# Substitutions in an antibody Fv against a deaminase

Target deaminase: MLKIVSTNQAPQAIGPYSQAICVNGMVYTSGQIGLTPSGEMVQGIEAQTRQVLENLKAILKNAGSGFDKVVKTTIFLSDMDNFGIVNGIYAEFFGEHKPARSTVAVKSLPKEALVEIECIALSN

Starting Fv: VH: QVQLVQSGAEVKKPGSSVKVSCKASGYKFIIAHTSWVRQAPGQGLEYLGYIDWWEEAANYNDKFKGRVTITADKSTSTAYMELSSLRSEDTAVYYCARRSIKEEPFGLDVWGQGTMVTVSS VL: DVVMTQSPLSLPVTLGQPASISCRSSQSLLESNGDNLLYWFQQRPGQSPRRLIYKASNRDSGVPDRFSGSGSGTDFTLKISRVEAEDVGVYYCMQAFQTPYTFGQGTKLEIK

Backbone model:
């Protein structure tokens, strides 16, 4: 049985997707971009990365999970030159936990975002 | 120059529908929402809903769900609001308004000129 | 739906005197990032609404500095330090914390 994850502490999912889906003890999040819960894009790569991770934190919490339960991350960048900044902030949020990770640069991201991150995590 | 230009006034019979257009210019509409708000004569403002241009998906005030359809045409930079099963109490000025998601200031910062819709027998 | 309550609904003011309009929401409009998602609009007779104040206290470009907004959470105030003839119209608060966005009833400002 699929469980739809929804929280007002992260950007509302408007469109044909969910903030996350829980199934078989796992959480699969949609990719998050640097939108505040009210839907405003924060400015600059550092602010966007922090907002992305705050959004993921809220979604994981609502799903009975947390950063310490993340098994895989995928990071999408508009420009690989931003990797150092993104990686530094990423390390702050994950602390000692080191999920499997992919990082790629793409031609463009939704709404001209600079960074997008998705997670797969264990659910409680 | 940022502008929202709406279609002209309409007179409609009860039970019919109306479709109001709102053409955007002077900004990147794909990084914004277009909202629709109405105002009955001598009354306050009432929110109908909005469209997210990127997702091409609309969100509606439940009060109007089932009668209102909000769409967008990216090729002409034009949003549309269609209200069906019209009643006399739907007589109002209908406004479109921009909500930018990337540029300050946010939240209904630019309004169209309004479109008067009169529903009478 | 978030209920927005304005007072007064009618506000006759003598030219050059201050005016104050209150707006109360049925729930907090304070977002986790510290923003209050409360907006003030002016509608002059026969015109479209014009935004005056965004996020409770920030004046839009081109809005005279005699307009100021304040408040947080559930209680907000729009002040006009010295009312001018051009300020006649109806003033609305609006919340954008959650959809549907909702407006106060409006405050009609008139010159005595």
């Amino acid at each position: 049985m699929l469980k739809i994850v929804s929280t007002n502490q992260a950007p509302q999912a408007i469109g044909p997707y969910s903030q996350a889906i829980c199934v078989n003890g796992m959480v699969y999040t949609s990719g998050q971009i640097g939108l505040t819960p009210s839907g405003e894009m924060v400015q600059g790569i550092e602010a966007q990365t922090r907002q992305v991770l705050e959004n993921l934190k809220a979604i994981l919490k609502n799903a009975g999970s947390g950063f310490d339960k993340v098994v895989k991350t995928t990071i999408f960048l508009s420009d690989m030159d931003n990797f150092g900044i993104v990686n530094g902030i990423y390390a702050e949020f994950f602390g000692e936990h080191k999920p499997a990770r992919s990082t790629v640069a793409v031609k463009s991201l939704p709404k001209e975002a600079l960074v997008e991150i998705e997670c797969i995590a264990l659910s409680n | 120059q940022v502008q929202l230009v709406q279609s002209g006034a309409e007179v409609k019979k009860p039970g019919s529908s109306v479709k109001v257009s709102c053409k955007a210019s002077g900004y990147k509409f794909i990084i914004a929402h277009t909202s629709w708000v109405r105002q009955a004569p001598g009354q306050g403002l009432e929110y109908l809903g909005y469209i997210d241009w990127w997702e091409e998906a609309a969100n509606y005030n439940d009060k109007f769900k089932g009668r209102v359809t909000i769409t967008a045409d990216k090729s002409t930079s034009t949003a549309y609001m269609e209200l069906s099963s019209l009643r006399s109490e739907d007589t109002a000025v209908y406004y479109c308004a921009r909500r930018s998601i990337k540029e300050e200031p946010f939240g209904l910062d630019v309004w169209g000129q309004g479109t008067m819709v009169t529903v009478s027998s | 739906d978030v209920v927005m309550t304005q007072s007064p609904l009618s506000l006759p003011v003598t030219l050059g005197q201050p005016a104050s309009i209150s707006c109360r929401s049925s729930q907090s409009l304070l977002e986790s990032n510290g923003d209050n998602l409360l907006y003030w609009f002016q509608q002059r007779p026969g015109q479209s609404p014009r935004r005056l104040i965004y996020k409770a206290s920030n004046r839009d470009s081109g809005v005279p500095d005699r307009f100021s907004g304040s408040g947080s959470g559930t209680d907000f105030t729009l002040k006009i330090s010295r009312v001018e003839a051009e300020d006649v119209g109806v003033y609305y608060c609006m919340q954008a914390f959650q959809t549907p966005y909702t407006f106060g009833q409006g405050t009609k400002l008139e010159i005595k």

The site is mostly loops, around target I14, S38 to Q43, and P110 to E112. Initially, heavy-chain K28 and D52 form salt bridges with target E112 and K111, respectively, and light-chain K55 forms one with target E40. Numbering is sequential along each chain. All structures and outcomes are computed, and none is measured.

## Round 1: heavy-chain R99N + light-chain N33H

Heavy-chain R99 hydrogen-bonds to the target S38 backbone, and light-chain N33 grazes target T36. With these substitutions, the modelled complex seems more tightly bound, and both are kept.

N99 has no stable contact, H33 brushes target T36, V42 and Q51, and heavy-chain F106 now rests against target S38. Neither substitution can be credited alone.

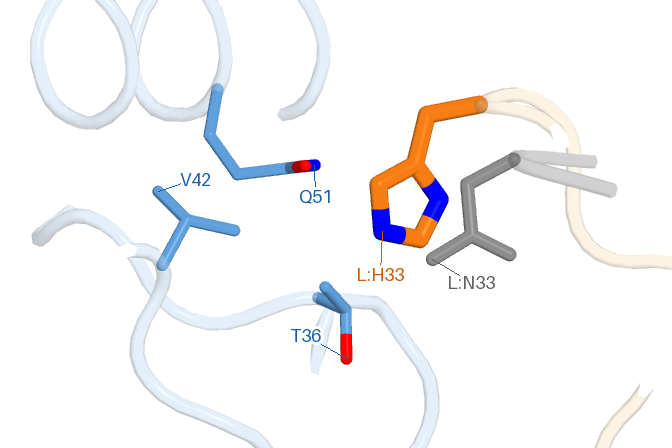
Light-chain N33H near target T36, V42 and Q51, with the old side chain gray, the new orange and the target blue. Here and below, any dashes link polar atoms that lie close in one sampled model; some don't hold up in repeat predictions, and the text doesn't count them.

## Round 2: heavy-chain E103H

E103 makes no lasting target contact. The variant is predicted to bind about as avidly as the best design so far, which stays unchanged. H103 only skims target E112, apparently adding little.

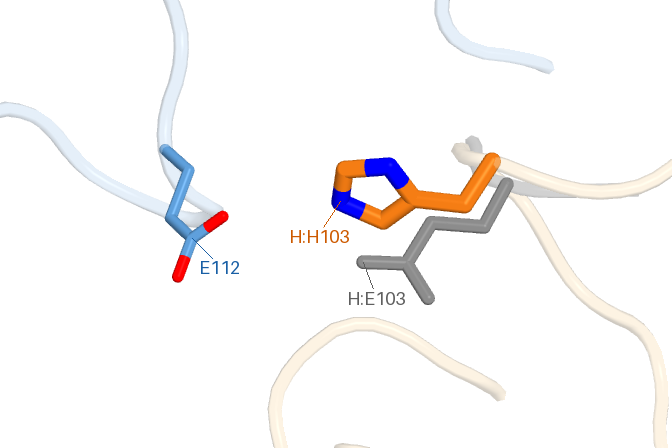
Heavy-chain E103H beside target E112.

## Round 3: heavy-chain I31Y + Y50V + D52L + light-chain F97V

Heavy-chain I31 and D52 engage target K111, while Y50 grazes target I14 and light-chain F97 grazes target S38. The predicted effect on binding is strongly detrimental, and the set is dropped. No reliable pose emerges. Removing the D52 salt bridge is one possible cause.

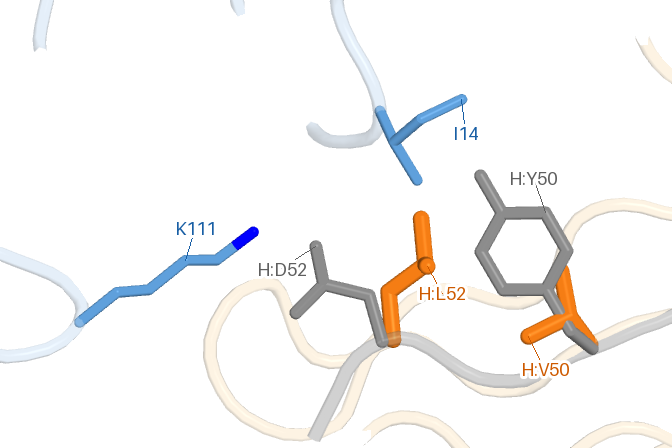
Heavy-chain D52L + Y50V, overlaid on the earlier pose, with target I14 and K111.

## Round 4: heavy-chain I101W

I101 shares a backbone hydrogen bond with target M41 and lies against target K111. With tryptophan, the complex is expected to form less readily, so isoleucine stays.

W101 touches both residues and bonds to target Q43, but the M41 hydrogen bond disappears, and neighboring heavy-chain K102 loses contacts. The bulky ring probably displaces the loop.

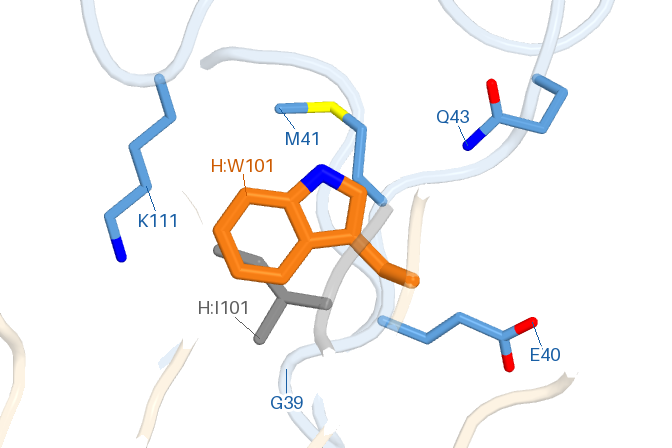
Heavy-chain I101W among target M41, Q43 and K111.

## Round 5: heavy-chain Y50L + F106R + light-chain K55R + Y101A

Heavy-chain Y50 brushes target I14, and F106 covers target S38 to E40. Light-chain K55 pairs with target E40, and Y101 skims target S38. The modelled complex seems far more loosely bound, and the set is discarded. The Fv cannot be placed reliably, so contacts offer no explanation.

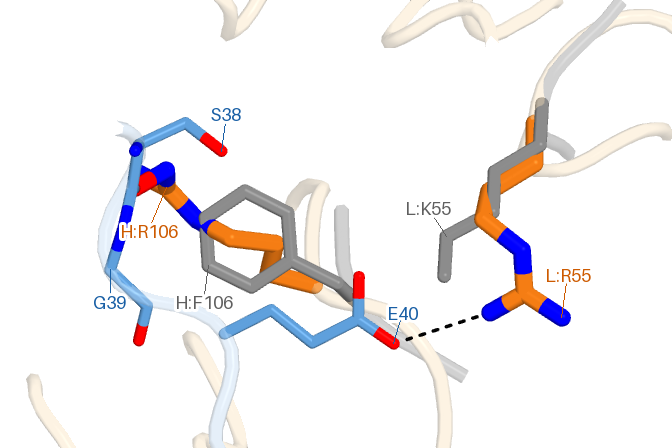
Heavy-chain F106R + light-chain K55R near target S38, G39 and E40.

## Round 6: heavy-chain H33Q

Heavy-chain H33 lightly touches target K111. The variant is expected to bind about as avidly as the best design so far and is not adopted. Q33 has no persistent contact, suggesting that the original touch matters little.

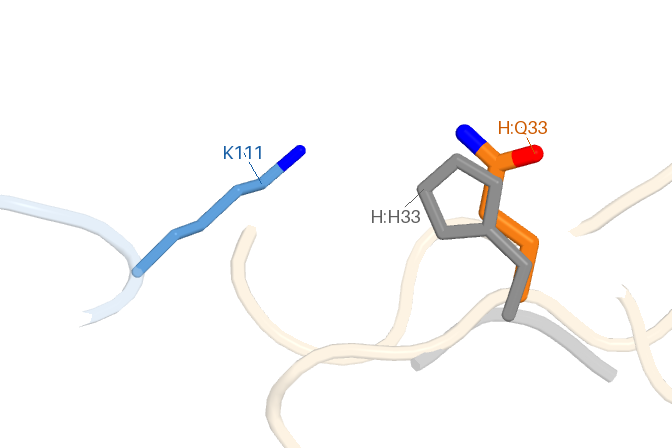
Heavy-chain H33Q beside target K111.

## Round 7: heavy-chain H33Q + Y50L + E103H + light-chain D35N

Heavy-chain H33 and Y50 graze target K111 and I14, respectively, while E103 has no stable partner. Light-chain D35 sits near the like-charged target E40. The predicted effect is favorable, and all four carry forward.

Q33 and L50 brush target I14, and H103 brushes target E112. Heavy-chain E55 settles against target I14 and light-chain H33 against target V42, although light-chain E31 loses its bonds to target S38. Neutral N35 plausibly helps by removing repulsion, but it is not tested alone.

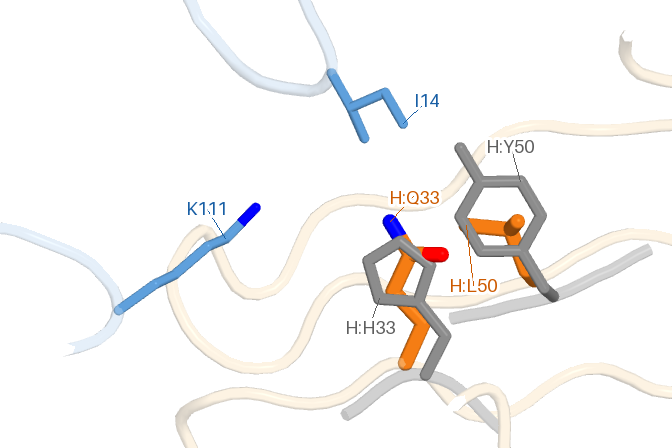
Heavy-chain Y50L + H33Q with target I14 and K111.

## Round 8: heavy-chain D52E + K102N + light-chain L37F + K55E

Heavy-chain D52 pairs with target K111, and K102 engages target M41, Q43 and E112. Light-chain L37 skims target S38, and K55 pairs with target E40. The complex is predicted to form far less readily, and none is kept. The pose is uncertain, but E55 could repel target E40.

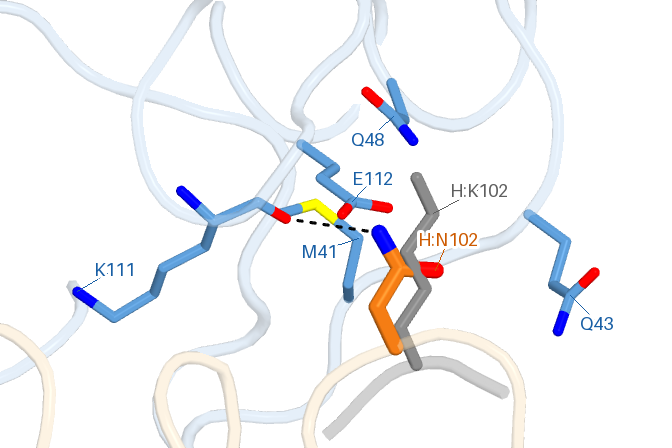
Heavy-chain K102N near target M41, Q43 and E112.

## Round 9: heavy-chain I31Y + N59V + I101V + light-chain H33Y

Heavy-chain I31 contacts target K111 and E112, N59 grazes target I14, and I101 meets target E40, M41 and K111. Light-chain H33 touches target V42 and bonds to target Q51. The modelled complex seems much more loosely bound, and the set is dropped. Without a dependable pose, the cause is unresolved.

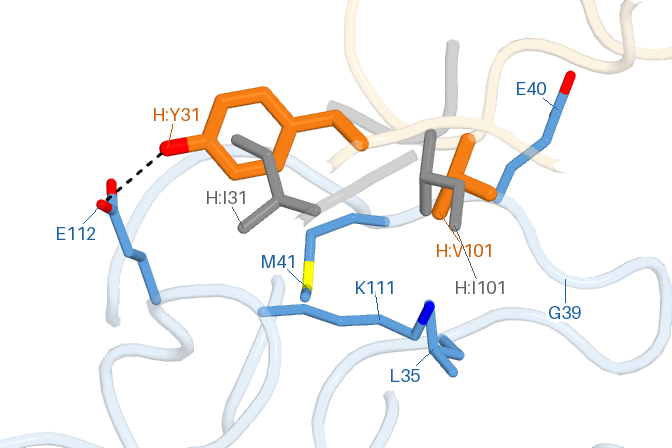
Heavy-chain I101V + I31Y near target E40, M41, K111 and E112.

## Round 10: heavy-chain A32D

A32 has no consistent target contact. The variant is predicted to bind more avidly than the best design so far and replaces it. D32 also lacks a stable target partner, so contacts do not explain the gain.

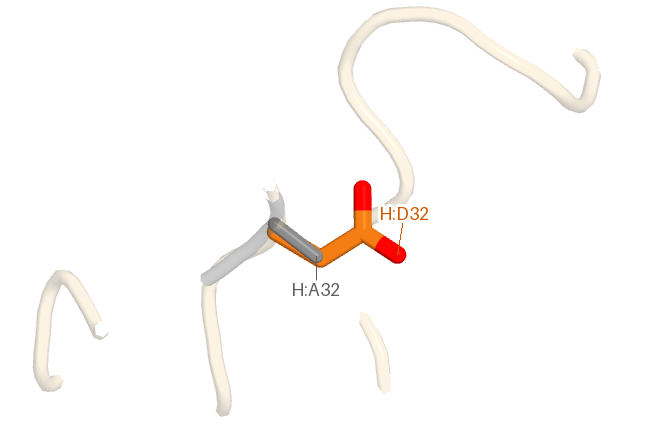
Heavy-chain A32D, with no target residue near enough to draw.

## Round 11: heavy-chain I101M

I101 bonds to the target M41 backbone and presses against target K111. The computed effect is strongly detrimental, and isoleucine remains.

M101 keeps the backbone bond but contacts target G39 instead of K111, and light-chain contacts with target V42 and S38 are lost. Branched isoleucine may fit this spot better than flexible methionine.

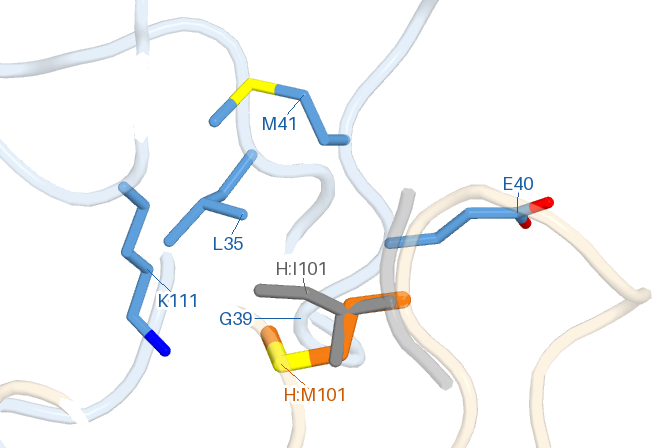
Heavy-chain I101M among target G39, M41 and K111.

## Round 12: heavy-chain E55S

E55 lies against target G15. With serine, the complex is expected to form less readily, so glutamate stays. S55 bonds to the target I14 backbone, while light-chain F97 loses its bond to target S38. The new bond apparently cannot offset the lost contacts.

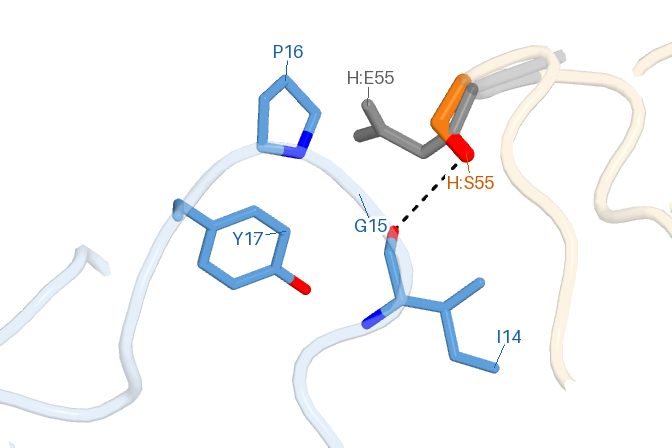
Heavy-chain E55S beside target I14 and G15.

## Round 13: heavy-chain K28N + F106Y

K28 forms a salt bridge with target E112, and F106 covers target S38 to E40. With this pair, the modelled complex seems far more loosely bound, and neither is retained.

N28 hydrogen-bonds to target E112 and Y106 to the target S38 backbone, while light-chain F97 loses its S38 bond. The lost charge, the added hydroxyl or both may be responsible.

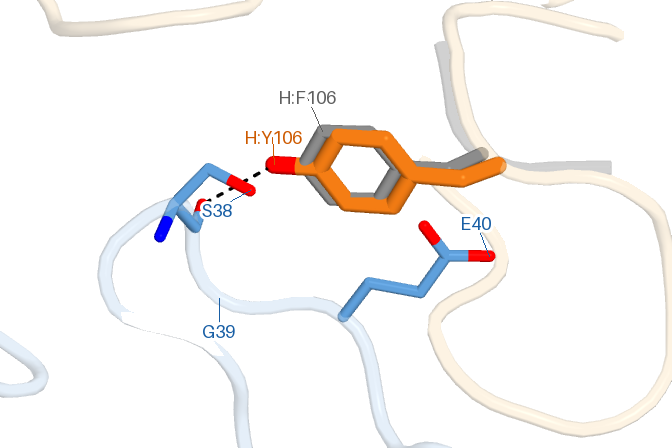
Heavy-chain F106Y against target S38, G39 and E40.

## Round 14: heavy-chain I101Q + light-chain F97T

Heavy-chain I101 engages target M41 and K111, and the light-chain F97 backbone bonds to target S38. The variant is predicted to bind less avidly than the best design so far and is set aside.

Q101 keeps the backbone bond and adds hydrogen bonds to target G39 and K111, but T97 merely grazes target S38. Polar contacts may be a poor replacement for isoleucine's packing, though the substitutions are not separated.

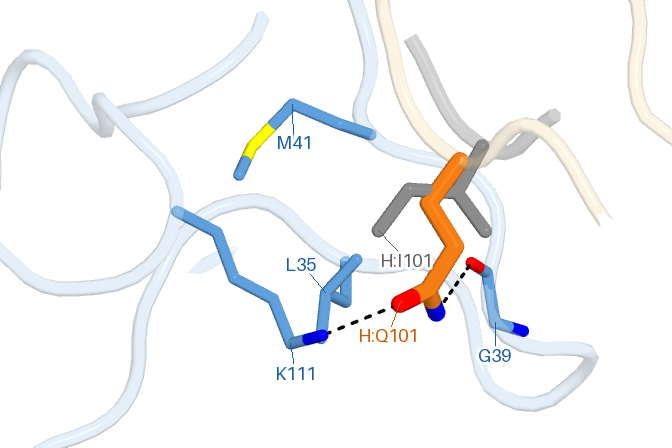
Heavy-chain I101Q with target G39, M41 and K111.

## Round 15: heavy-chain A57L + F106H

A57 rests against target I14, and F106 against target S38 to E40. The predicted effect is strongly detrimental, and both are dropped. No trustworthy pose results. Leucine might crowd target I14, or histidine might pack less well than phenylalanine.

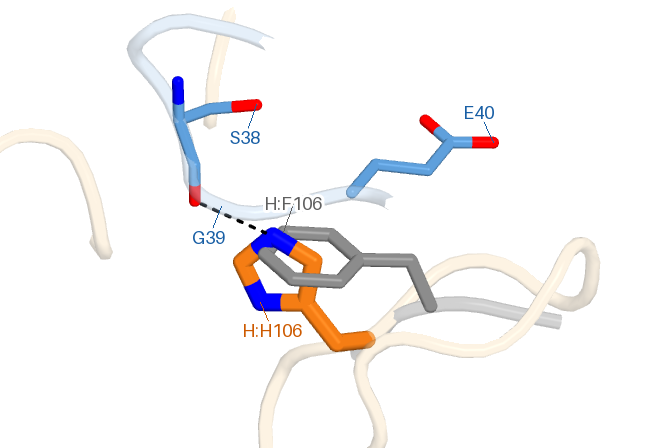
Heavy-chain F106H near target S38, G39 and E40.

## Round 16: light-chain K55I

K55 forms a salt bridge with target E40. With isoleucine, the complex is expected to form far less readily, so lysine stays. I55 makes no lasting contact, and light-chain F97 loses its bond to target S38. This single change suggests that the charge pair is important.

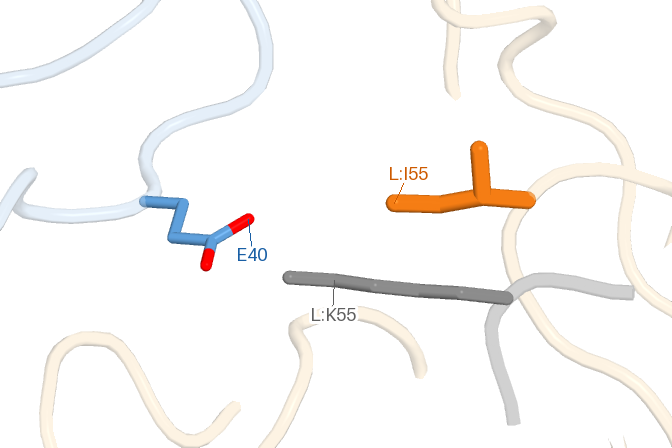
Light-chain K55I beside target E40.

## Round 17: heavy-chain F106W + light-chain F97Y

Heavy-chain F106 covers target S38 to E40, and light-chain F97 bonds to target S38. The modelled complex seems much more loosely bound, and the pair is discarded. W106 only skims that stretch, and Y97 grazes target Q9 instead. The larger rings may not fit.

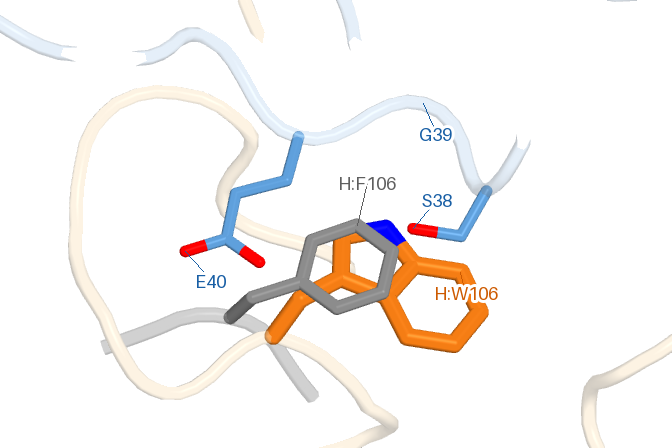
Heavy-chain F106W near target S38, G39 and E40.

## The final design

The best design overall comes from round 10 and is predicted to bind far better than the start. It carries heavy-chain A32D + H33Q + Y50L + R99N + E103H and light-chain N33H + D35N.

Final Fv: VH: QVQLVQSGAEVKKPGSSVKVSCKASGYKFIIDQTSWVRQAPGQGLEYLGLIDWWEEAANYNDKFKGRVTITADKSTSTAYMELSSLRSEDTAVYYCARNSIKHEPFGLDVWGQGTMVTVSS VL: DVVMTQSPLSLPVTLGQPASISCRSSQSLLESHGNNLLYWFQQRPGQSPRRLIYKASNRDSGVPDRFSGSGSGTDFTLKISRVEAEDVGVYYCMQAFQTPYTFGQGTKLEIK

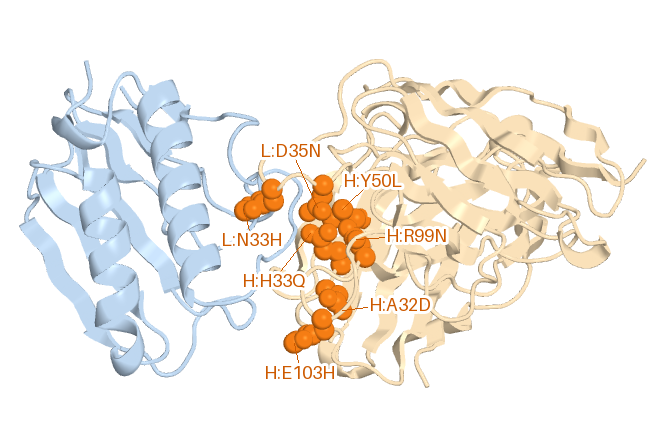
The final complex, with the target pale blue, the Fv pale orange and substituted side chains as orange spheres.

The predictions favor complementary charges: light-chain K55 opposite target E40, heavy-chain D52 opposite target K111, and heavy-chain K28 and K102 opposite target E112. Of these, only K55 is tested alone.

They also favor closely fitted nonpolar side chains. Heavy-chain I101 touches target K111 while bonding to the target M41 backbone, and heavy-chain I31 and W54 flank the same lysine. Heavy-chain F106 covers target S38 to E40, and the small A57 meets target I14. Around them, heavy-chain E55 contacts target G15, light-chain H33 engages target V42 and Q51, and the light-chain F97 backbone bonds to target S38. Aspartate is preferred at heavy-chain 32 despite having no stable contact.

The predictions argue against acidic side chains near target E40 and against replacing heavy-chain I101 or F106, although F106 changes only in combinations. Extra hydrogen bonds do not appear to repay lost packing or a lost salt bridge.